Scientist: The binder covers a patch of bacterial ATPase P where a strand bearing a tryptophan lies near helices rich in charged side chains. It is a 92-residue minibinder, and these are the sequences.

Target: MITASVPGWGDLSIEYLLIDFNGTAAYDGKFKERVPALLAEISKQAKVIVITADTYGTVEKETAAAGLSVVTVDESESGEDKARVVRELGPEKVAAIGNGANDAAMFREAALGIAVIGEEGCATSALKEADVVVTDVVRALEMFLHPERLVATLRD

Starting binder: QARPEDPLNKREVKSLERLERDLAAEESLEKSRALVADAKAIFARIVERNRKAGVSFEQVKDSANGRRMYDLVKKYGGATAAGIPASEAARQ

Modelled complex:
Amino acid sequence: MITASVPGWGDLSIEYLLIDFNGTAAYDGKFKERVPALLAEISKQAKVIVITADTYGTVEKETAAAGLSVVTVDESESGEDKARVVRELGPEKVAAIGNGANDAAMFREAALGIAVIGEEGCATSALKEADVVVTDVVRALEMFLHPERLVATLRD
Amino acid sequence: QARPEDPLNKREVKSLERLERDLAAEESLEKSRALVADAKAIFARIVERNRKAGVSFEQVKDSANGRRMYDLVKKYGGATAAGIPASEAARQ
């Protein structure tokens, strides 16, 4: 469990990290270089779940090679399916990372939403619902290993 | 003594807004009851955190966001105890 007490903003007790694959954790269907190692470190304290509509068809190979759990959602209703997963896990226990329009609903449900403006960009609908924005997914993942950075970003 | 600026912090307001949205849409009685249980637990933590900061239950209940949370728990708690799904209660 990853905890943070953020003055003026609130408290976090994160048991689940949901991370989108394409455009967030991955580029061109493959995990970005440092991402698997960082997710492995985070998994010592929280359950890491890759959540995806699998637009590239490589997610199963990449997650299996990294030893990571994956949840595949229906492409036609991917936003609401992602939000449903957050609700089933317990919204107050979930942090979510993503870049796409289909991540906006899970950001509304999750205790913490992080939008990534990376190589594939970020939908403005996702930005609007996020609590934190980063330009590199590695920086988002490092916040879970160094919660003081998350506190500094969110504190009033 | 410093006064609390708001009985609910930003994270708790986000939770309130989520609960308002999810309860209004929930058609399953079983899931409605689960959402009500979450709301009650969150409200109890809000009340306890404020009590430790010297803010009474009445001050929480009478604040803008505290009233919203209190009324939500009362309305949907009553409805689900009567076997009414949350979305149906929201239309009443």
């Amino acid at each position: 469990m990853i905890t943070a007490s953020v003055p003026g903003w609130g408290d976090l007790s994160i048991e689940y990290l949901l991370i989108d694959f394409n455009g967030t954790a991955a580029y061109d269907g493959k995990f970005k270089e440092r991402v698997p190692a960082l997710l492995a470190e985070i998994s010592k304290q929280a359950k890491v779940i890759v959540i995806t509509a699998d637009t590239y068809g490589t997610v199963e190979k990449e997650t299996a090679a990294a030893g990571l759990s994956v949840v595949t959602v229906d492409e036609s209703e991917s936003g609401e399916d992602k939000a449903r997963v957050v609700r089933e896990l317990g919204p107050e226990k979930v942090a979510a990372i993503g870049n796409g329009a289909n991540d906006a609903a899970m950001f509304r449900e999750a205790a913490l939403g992080i939008a990534v403006i990376g190589e594939e960009g970020c939908a403005t609908s996702a930005l609007k619902e996020a609590d934190v924005v980063v330009t590199d997914v590695v920086r988002a993942l490092e916040m879970f290993l160094h919660p003081e950075r998350l506190v500094a970003t969110l504190r009033d | 003594q410093a006064r609390p600026e708001d009985p609910l912090n930003k994270r708790e307001v986000k939770s309130l807004e989520r609960l308002e949205r999810d309860l209004a849409a929930e058609e399953s009685l079983e899931k409605s009851r689960a959402l009500v249980a979450d709301a009650k637990a969150i409200f109890a933590r809000i009340v306890e955190r404020n009590r430790k900061a010297g803010v009474s239950f009445e001050q929480v209940k009478d604040s803008a966001n505290g009233r919203r949370m209190y009324d939500l728990v009362k309305k949907y708690g009553g409805a689900t105890a009567a076997g009414i799904p949350a979305s149906e209660a929201a239309r009443q």

Colleague: All structures and outcomes here are computed, not measured.

Scientist: The binder's Arg11, in helix 1, pairs backbones with target Trp9, packs against Trp9, Gly10 and Ala111, hydrogen-bonds to Asp11's backbone and forms a salt bridge with Glu92. What does Arg11Glu do?

Colleague: Predicted binding is far weaker, with no reliable placement of the binder. Glutamate probably turns attraction to Glu92 into repulsion.

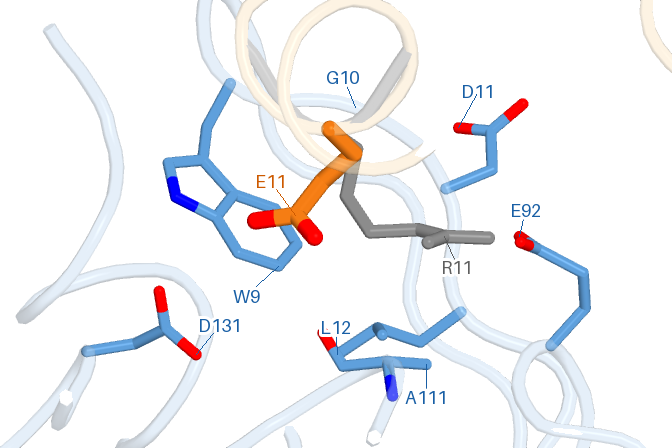
Arg11Glu overlaid on the starting pose near target Trp9, Glu92 and Ala111, with the old side chain gray, the new orange and target residues blue. Here and below, any dashes link polar atoms that lie close in one sampled model; the discussion ignores those that don't recur across predictions.

Scientist: What about Arg3Ser with Lys10Pro? Binder Arg3 has no lasting target contact, while Lys10 packs and pairs backbones with target Trp9 and forms a salt bridge with Asp156.

Colleague: Predicted affinity rises, making this the current lead. Ser3 stays unengaged, Pro10 keeps only the Trp9 packing, and Arg11 gains a hydrogen bond to target Ala111's backbone. Proline may steady the start of helix 1, though neither substitution can be credited alone.

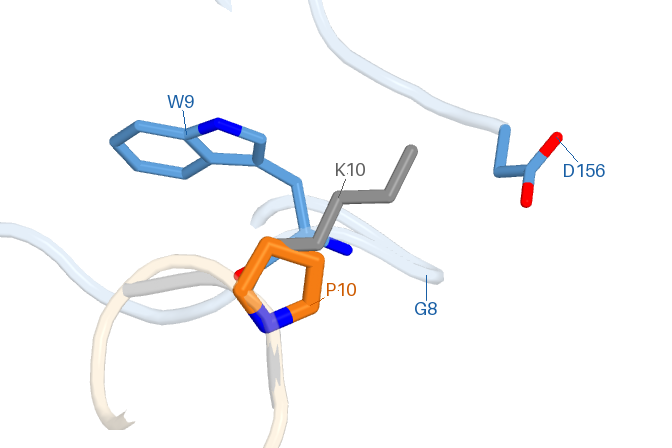
Lys10Pro with target Gly8, Trp9 and Asp156.

Scientist: Binder Arg21 forms a salt bridge with target Glu109. It also packs against Arg108, despite their like charges, and hydrogen-bonds to its backbone. How does Arg21Gln fare?

Colleague: The modelled interface deteriorates sharply, leaving no trustworthy pose. Glutamine is shorter and neutral, so it presumably cannot bridge those partners.

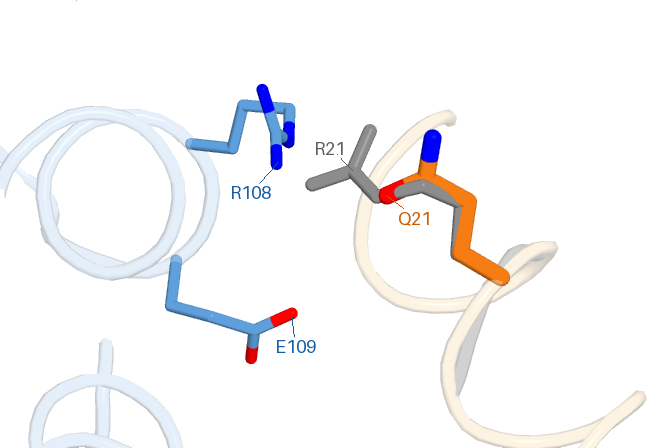
Arg21Gln overlaid on the earlier pose, with target Arg108 and Glu109.

Scientist: Further along helix 1, Ala24 makes no stable target contact. And Ala24Lys?

Colleague: Predicted binding is stronger, and this design becomes the current lead. Lys24 makes no stable contact either, so the contacts leave the gain unexplained.

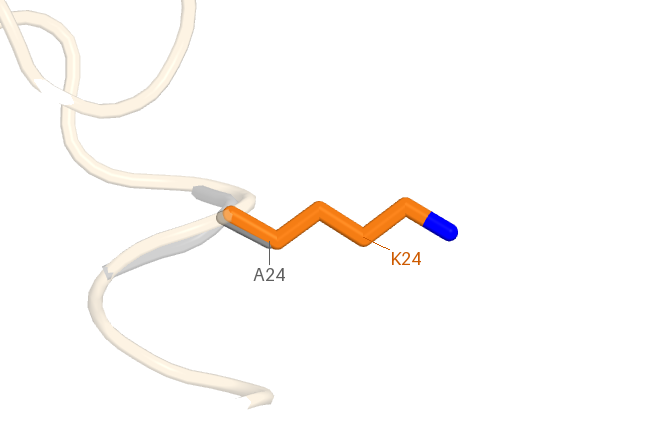
Ala24Lys, with no target residue near enough to draw.

Scientist: The binder's Pro10 rests against target Trp9. What happens with Pro10Phe?

Colleague: Predicted affinity falls steeply, and the binding position becomes uncertain. Both lysine and proline fit here, so the bulky aromatic ring may be the difficulty.

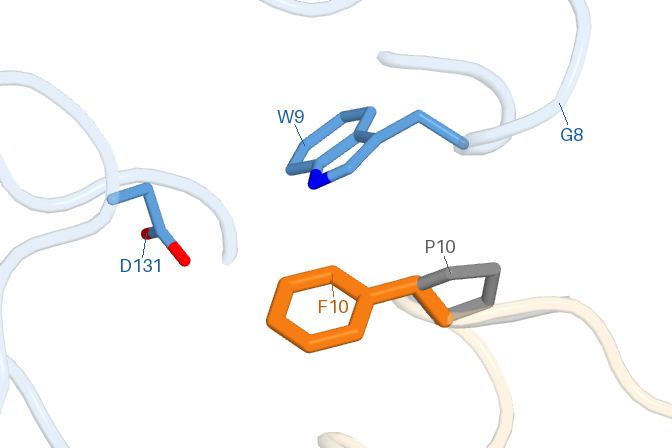
Pro10Phe overlaid on the earlier pose, with target Gly8, Trp9 and Asp131.

Scientist: Binder Arg11 now links target Trp9, Gly10, Glu92 and Ala111. What comes of Arg11Gln?

Colleague: Predicted binding is weaker. Gln11 keeps the Trp9 and Gly10 contacts, packs on Asp11 and hydrogen-bonds to its backbone, but loses Glu92 and Ala111. Positive charge seems to matter, since neutral glutamine costs less than acidic glutamate.

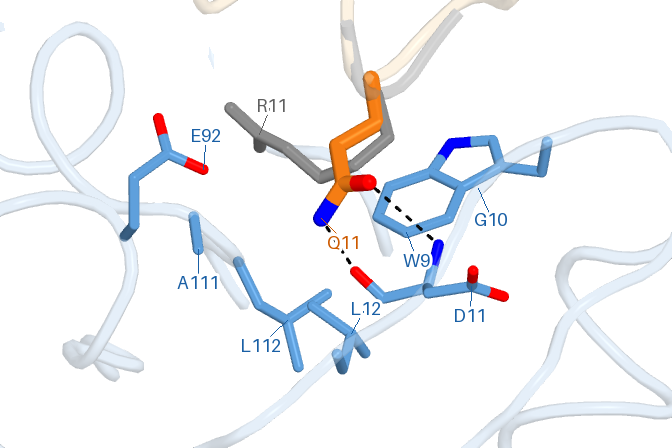
Arg11Gln with target Trp9, Gly10, Asp11, Glu92 and Ala111.

Scientist: Binder Arg18 lies against target Pro91 and Glu109 and forms a salt bridge with Glu92. How about Arg18His?

Colleague: There is a large fall in predicted affinity, with no dependable pose. Histidine, shorter and mostly uncharged, probably cannot span that surface to pair with Glu92.

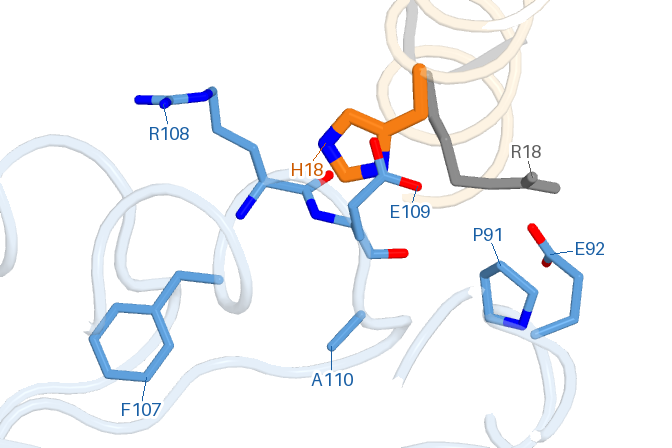
Arg18His overlaid on the earlier pose, with target Pro91, Glu92 and Glu109.

Scientist: In the current lead, binder Asp22 forms a salt bridge with target Arg87 but sits near the similarly charged Glu109. What does Asp22Tyr give?

Colleague: The modelled interface deteriorates badly. Tyr22 packs against Arg87, Pro91 and Glu109 and hydrogen-bonds to Glu109, whose backbone also gains a bond from binder Arg18. However, binder Arg21 loses its hold on target Arg108. The ring may win its contacts by disturbing more valuable ones.

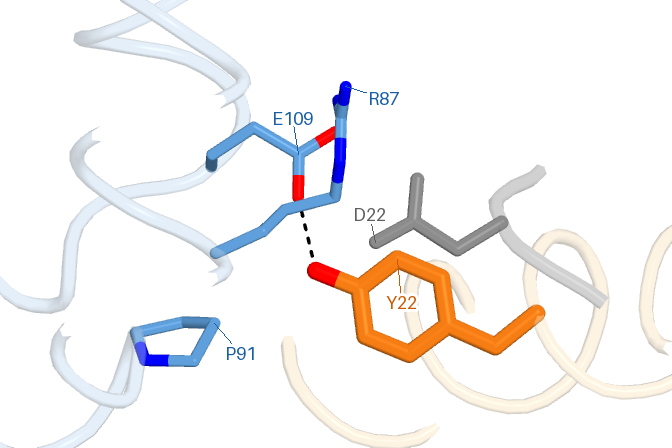
Asp22Tyr with target Arg87, Pro91 and Glu109.

Scientist: And Asp22Asn, replacing that same aspartate between target Arg87 and Glu109?

Colleague: The modelled interface improves, so this is now the current lead. Asn22 gives up the Arg87 salt bridge and hydrogen-bonds to Glu109. It likely relieves the repulsion without adding tyrosine's bulk.

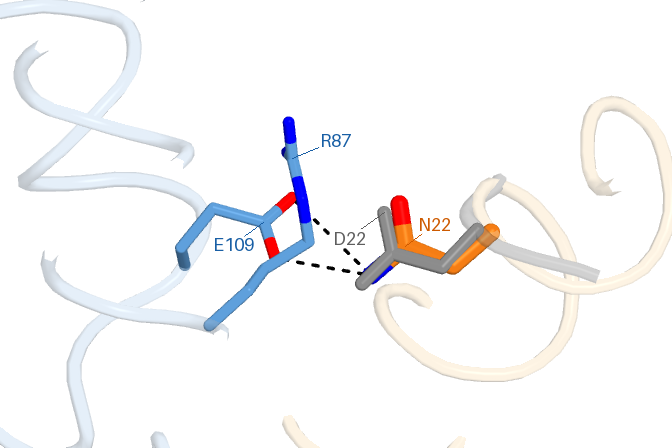
Asp22Asn with target Arg87 and Glu109.

Scientist: In helix 2, binder Ile42 packs against target Glu92. What is the effect of Ile42Asp?

Colleague: Predicted binding is much weaker, and no convincing pose emerges. Aspartate would replace nonpolar packing with a negative charge beside Glu92, a plausible cause.

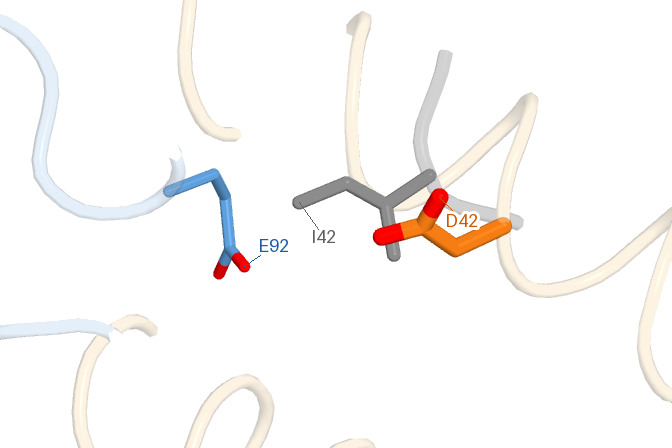
Ile42Asp with target Glu92.

Scientist: Suppose Arg11His and Arg18Gln come together. Both binder arginines pair with target Glu92, with Arg11 also touching Trp9, Gly10 and Ala111, and Arg18 touching Pro91 and Glu109.

Colleague: Predicted affinity falls a long way, and the binder cannot be placed with confidence. Losing the salt bridges to Glu92 is a likely reason, but the blame cannot be divided between the substitutions.

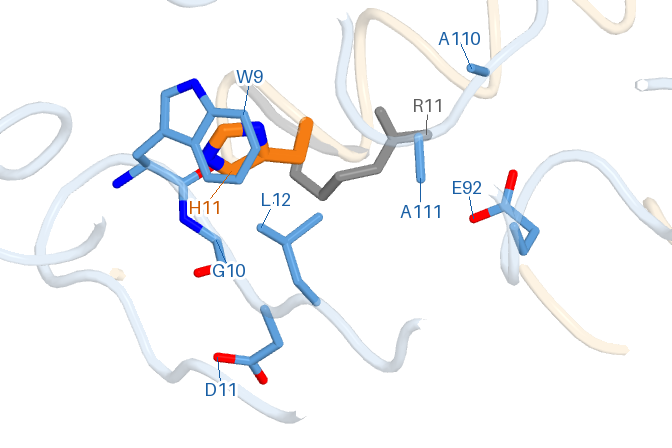
Arg11His overlaid on the earlier pose, with target Trp9, Glu92 and Ala111.

Scientist: What of Arg18Lys, again at the binder arginine that meets target Pro91, Glu92 and Glu109?

Colleague: Far weaker binding is predicted, with no settled pose. Lysine keeps the charge, so this site apparently also needs arginine's reach or its flat, hydrogen-bonding guanidinium group.

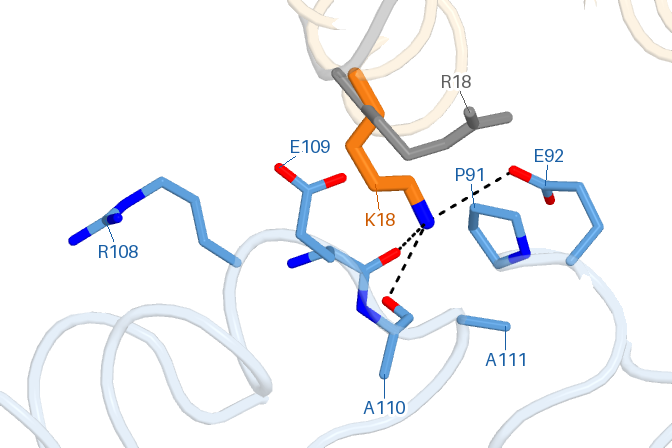
Arg18Lys with target Pro91, Glu92 and Glu109.

Scientist: How does Pro10Val with Lys14Ile do? Binder Pro10 touches target Trp9. Lys14 hydrogen-bonds to the backbones of Phe107 and Ala110, packs against Arg108 and forms a salt bridge with Asp131.

Colleague: The modelled interface deteriorates severely, and the pose is unresolved. Isoleucine has no amino group to make lysine's polar contacts, which may explain it, though Val10 could contribute too.

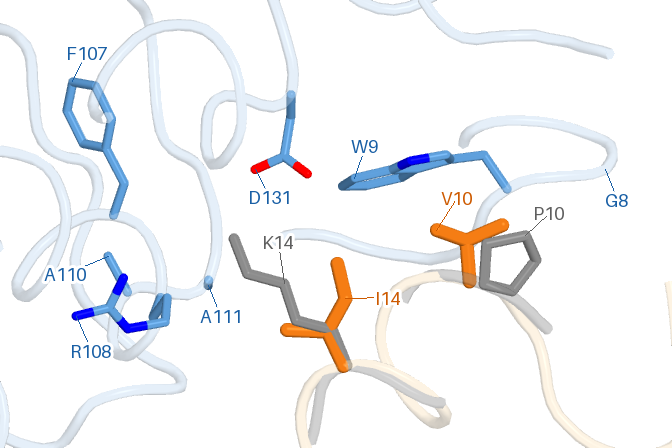
Lys14Ile and Pro10Val overlaid on the earlier pose, with target Trp9, Phe107, Ala110 and Asp131.

Scientist: In helix 2, binder Asp38 only grazes target Glu92, and Arg51 has no persistent contact. What about Asp38Glu with Arg51Lys?

Colleague: Predicted affinity is essentially unchanged, so the current lead stays. Glu38 comes near Glu92's like charge, and Lys51 remains unengaged. Both substitutions preserve charge outside the main contacts, which may be why little changes.

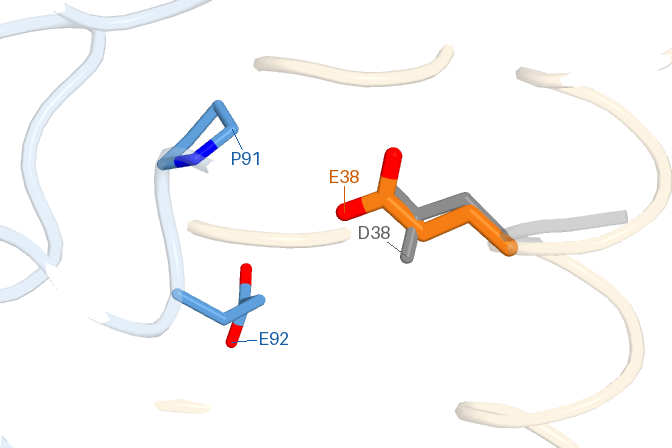
Asp38Glu with target Pro91 and Glu92.

Scientist: Glu5, in the binder's opening loop, has no regular target partner. What does Glu5Lys do?

Colleague: Predicted binding holds about level, and the substitution is not kept. Lys5 finds no partner either, so charge here seems to matter little.

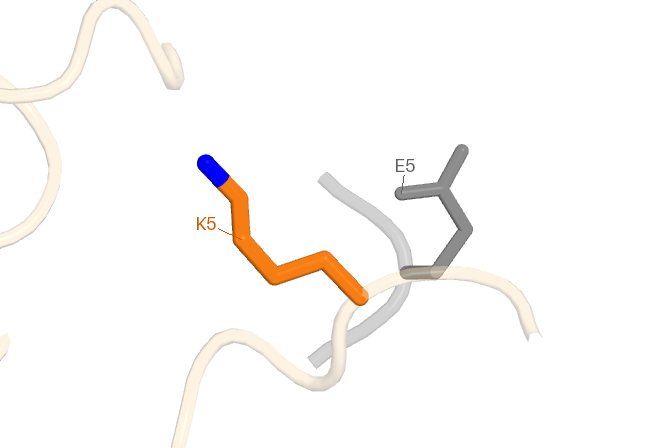
Glu5Lys, with no target residue near enough to draw.

Scientist: Which design is best overall?

Colleague: The one carrying Arg3Ser, Lys10Pro, Asp22Asn and Ala24Lys. Its predicted binding is far stronger than the starting binder's, and its interface is modelled with confidence.

Final binder: QASPEDPLNPREVKSLERLERNLKAEESLEKSRALVADAKAIFARIVERNRKAGVSFEQVKDSANGRRMYDLVKKYGGATAAGIPASEAARQ

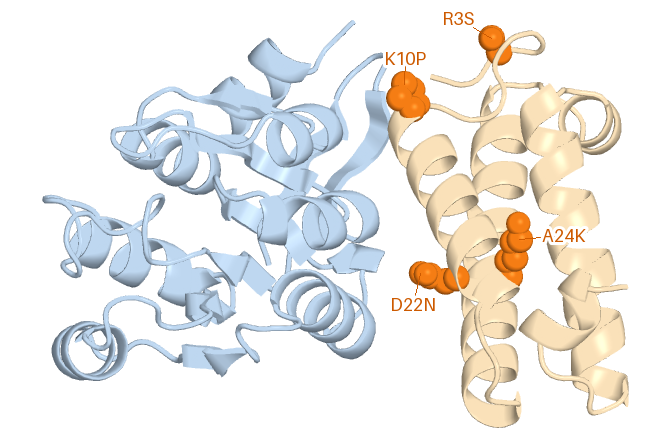
The final complex, with the target pale blue, the binder pale orange and side chains that differ from the start as orange spheres.

Scientist: So what does this target want from a binder?

Colleague: The predictions favor long, positive side chains along helix 1: Arg11 and Arg18 for target Glu92, and Arg21 for Glu109 and Arg108's backbone. Binder Lys14 reaches target Asp131 and nearby backbone, though it is never changed alone. Around these, they favor binder Pro10 against target Trp9, a small neutral amide at 22 facing Glu109, and nonpolar Ile42 against Glu92, which binder Ser15 also hydrogen-bonds. Lysine at 24 is favored for reasons that are unclear. They argue against acids at binder positions 11 and 42, aromatic rings at 10 and 22, and shortening the interface arginines, even to lysine at 18.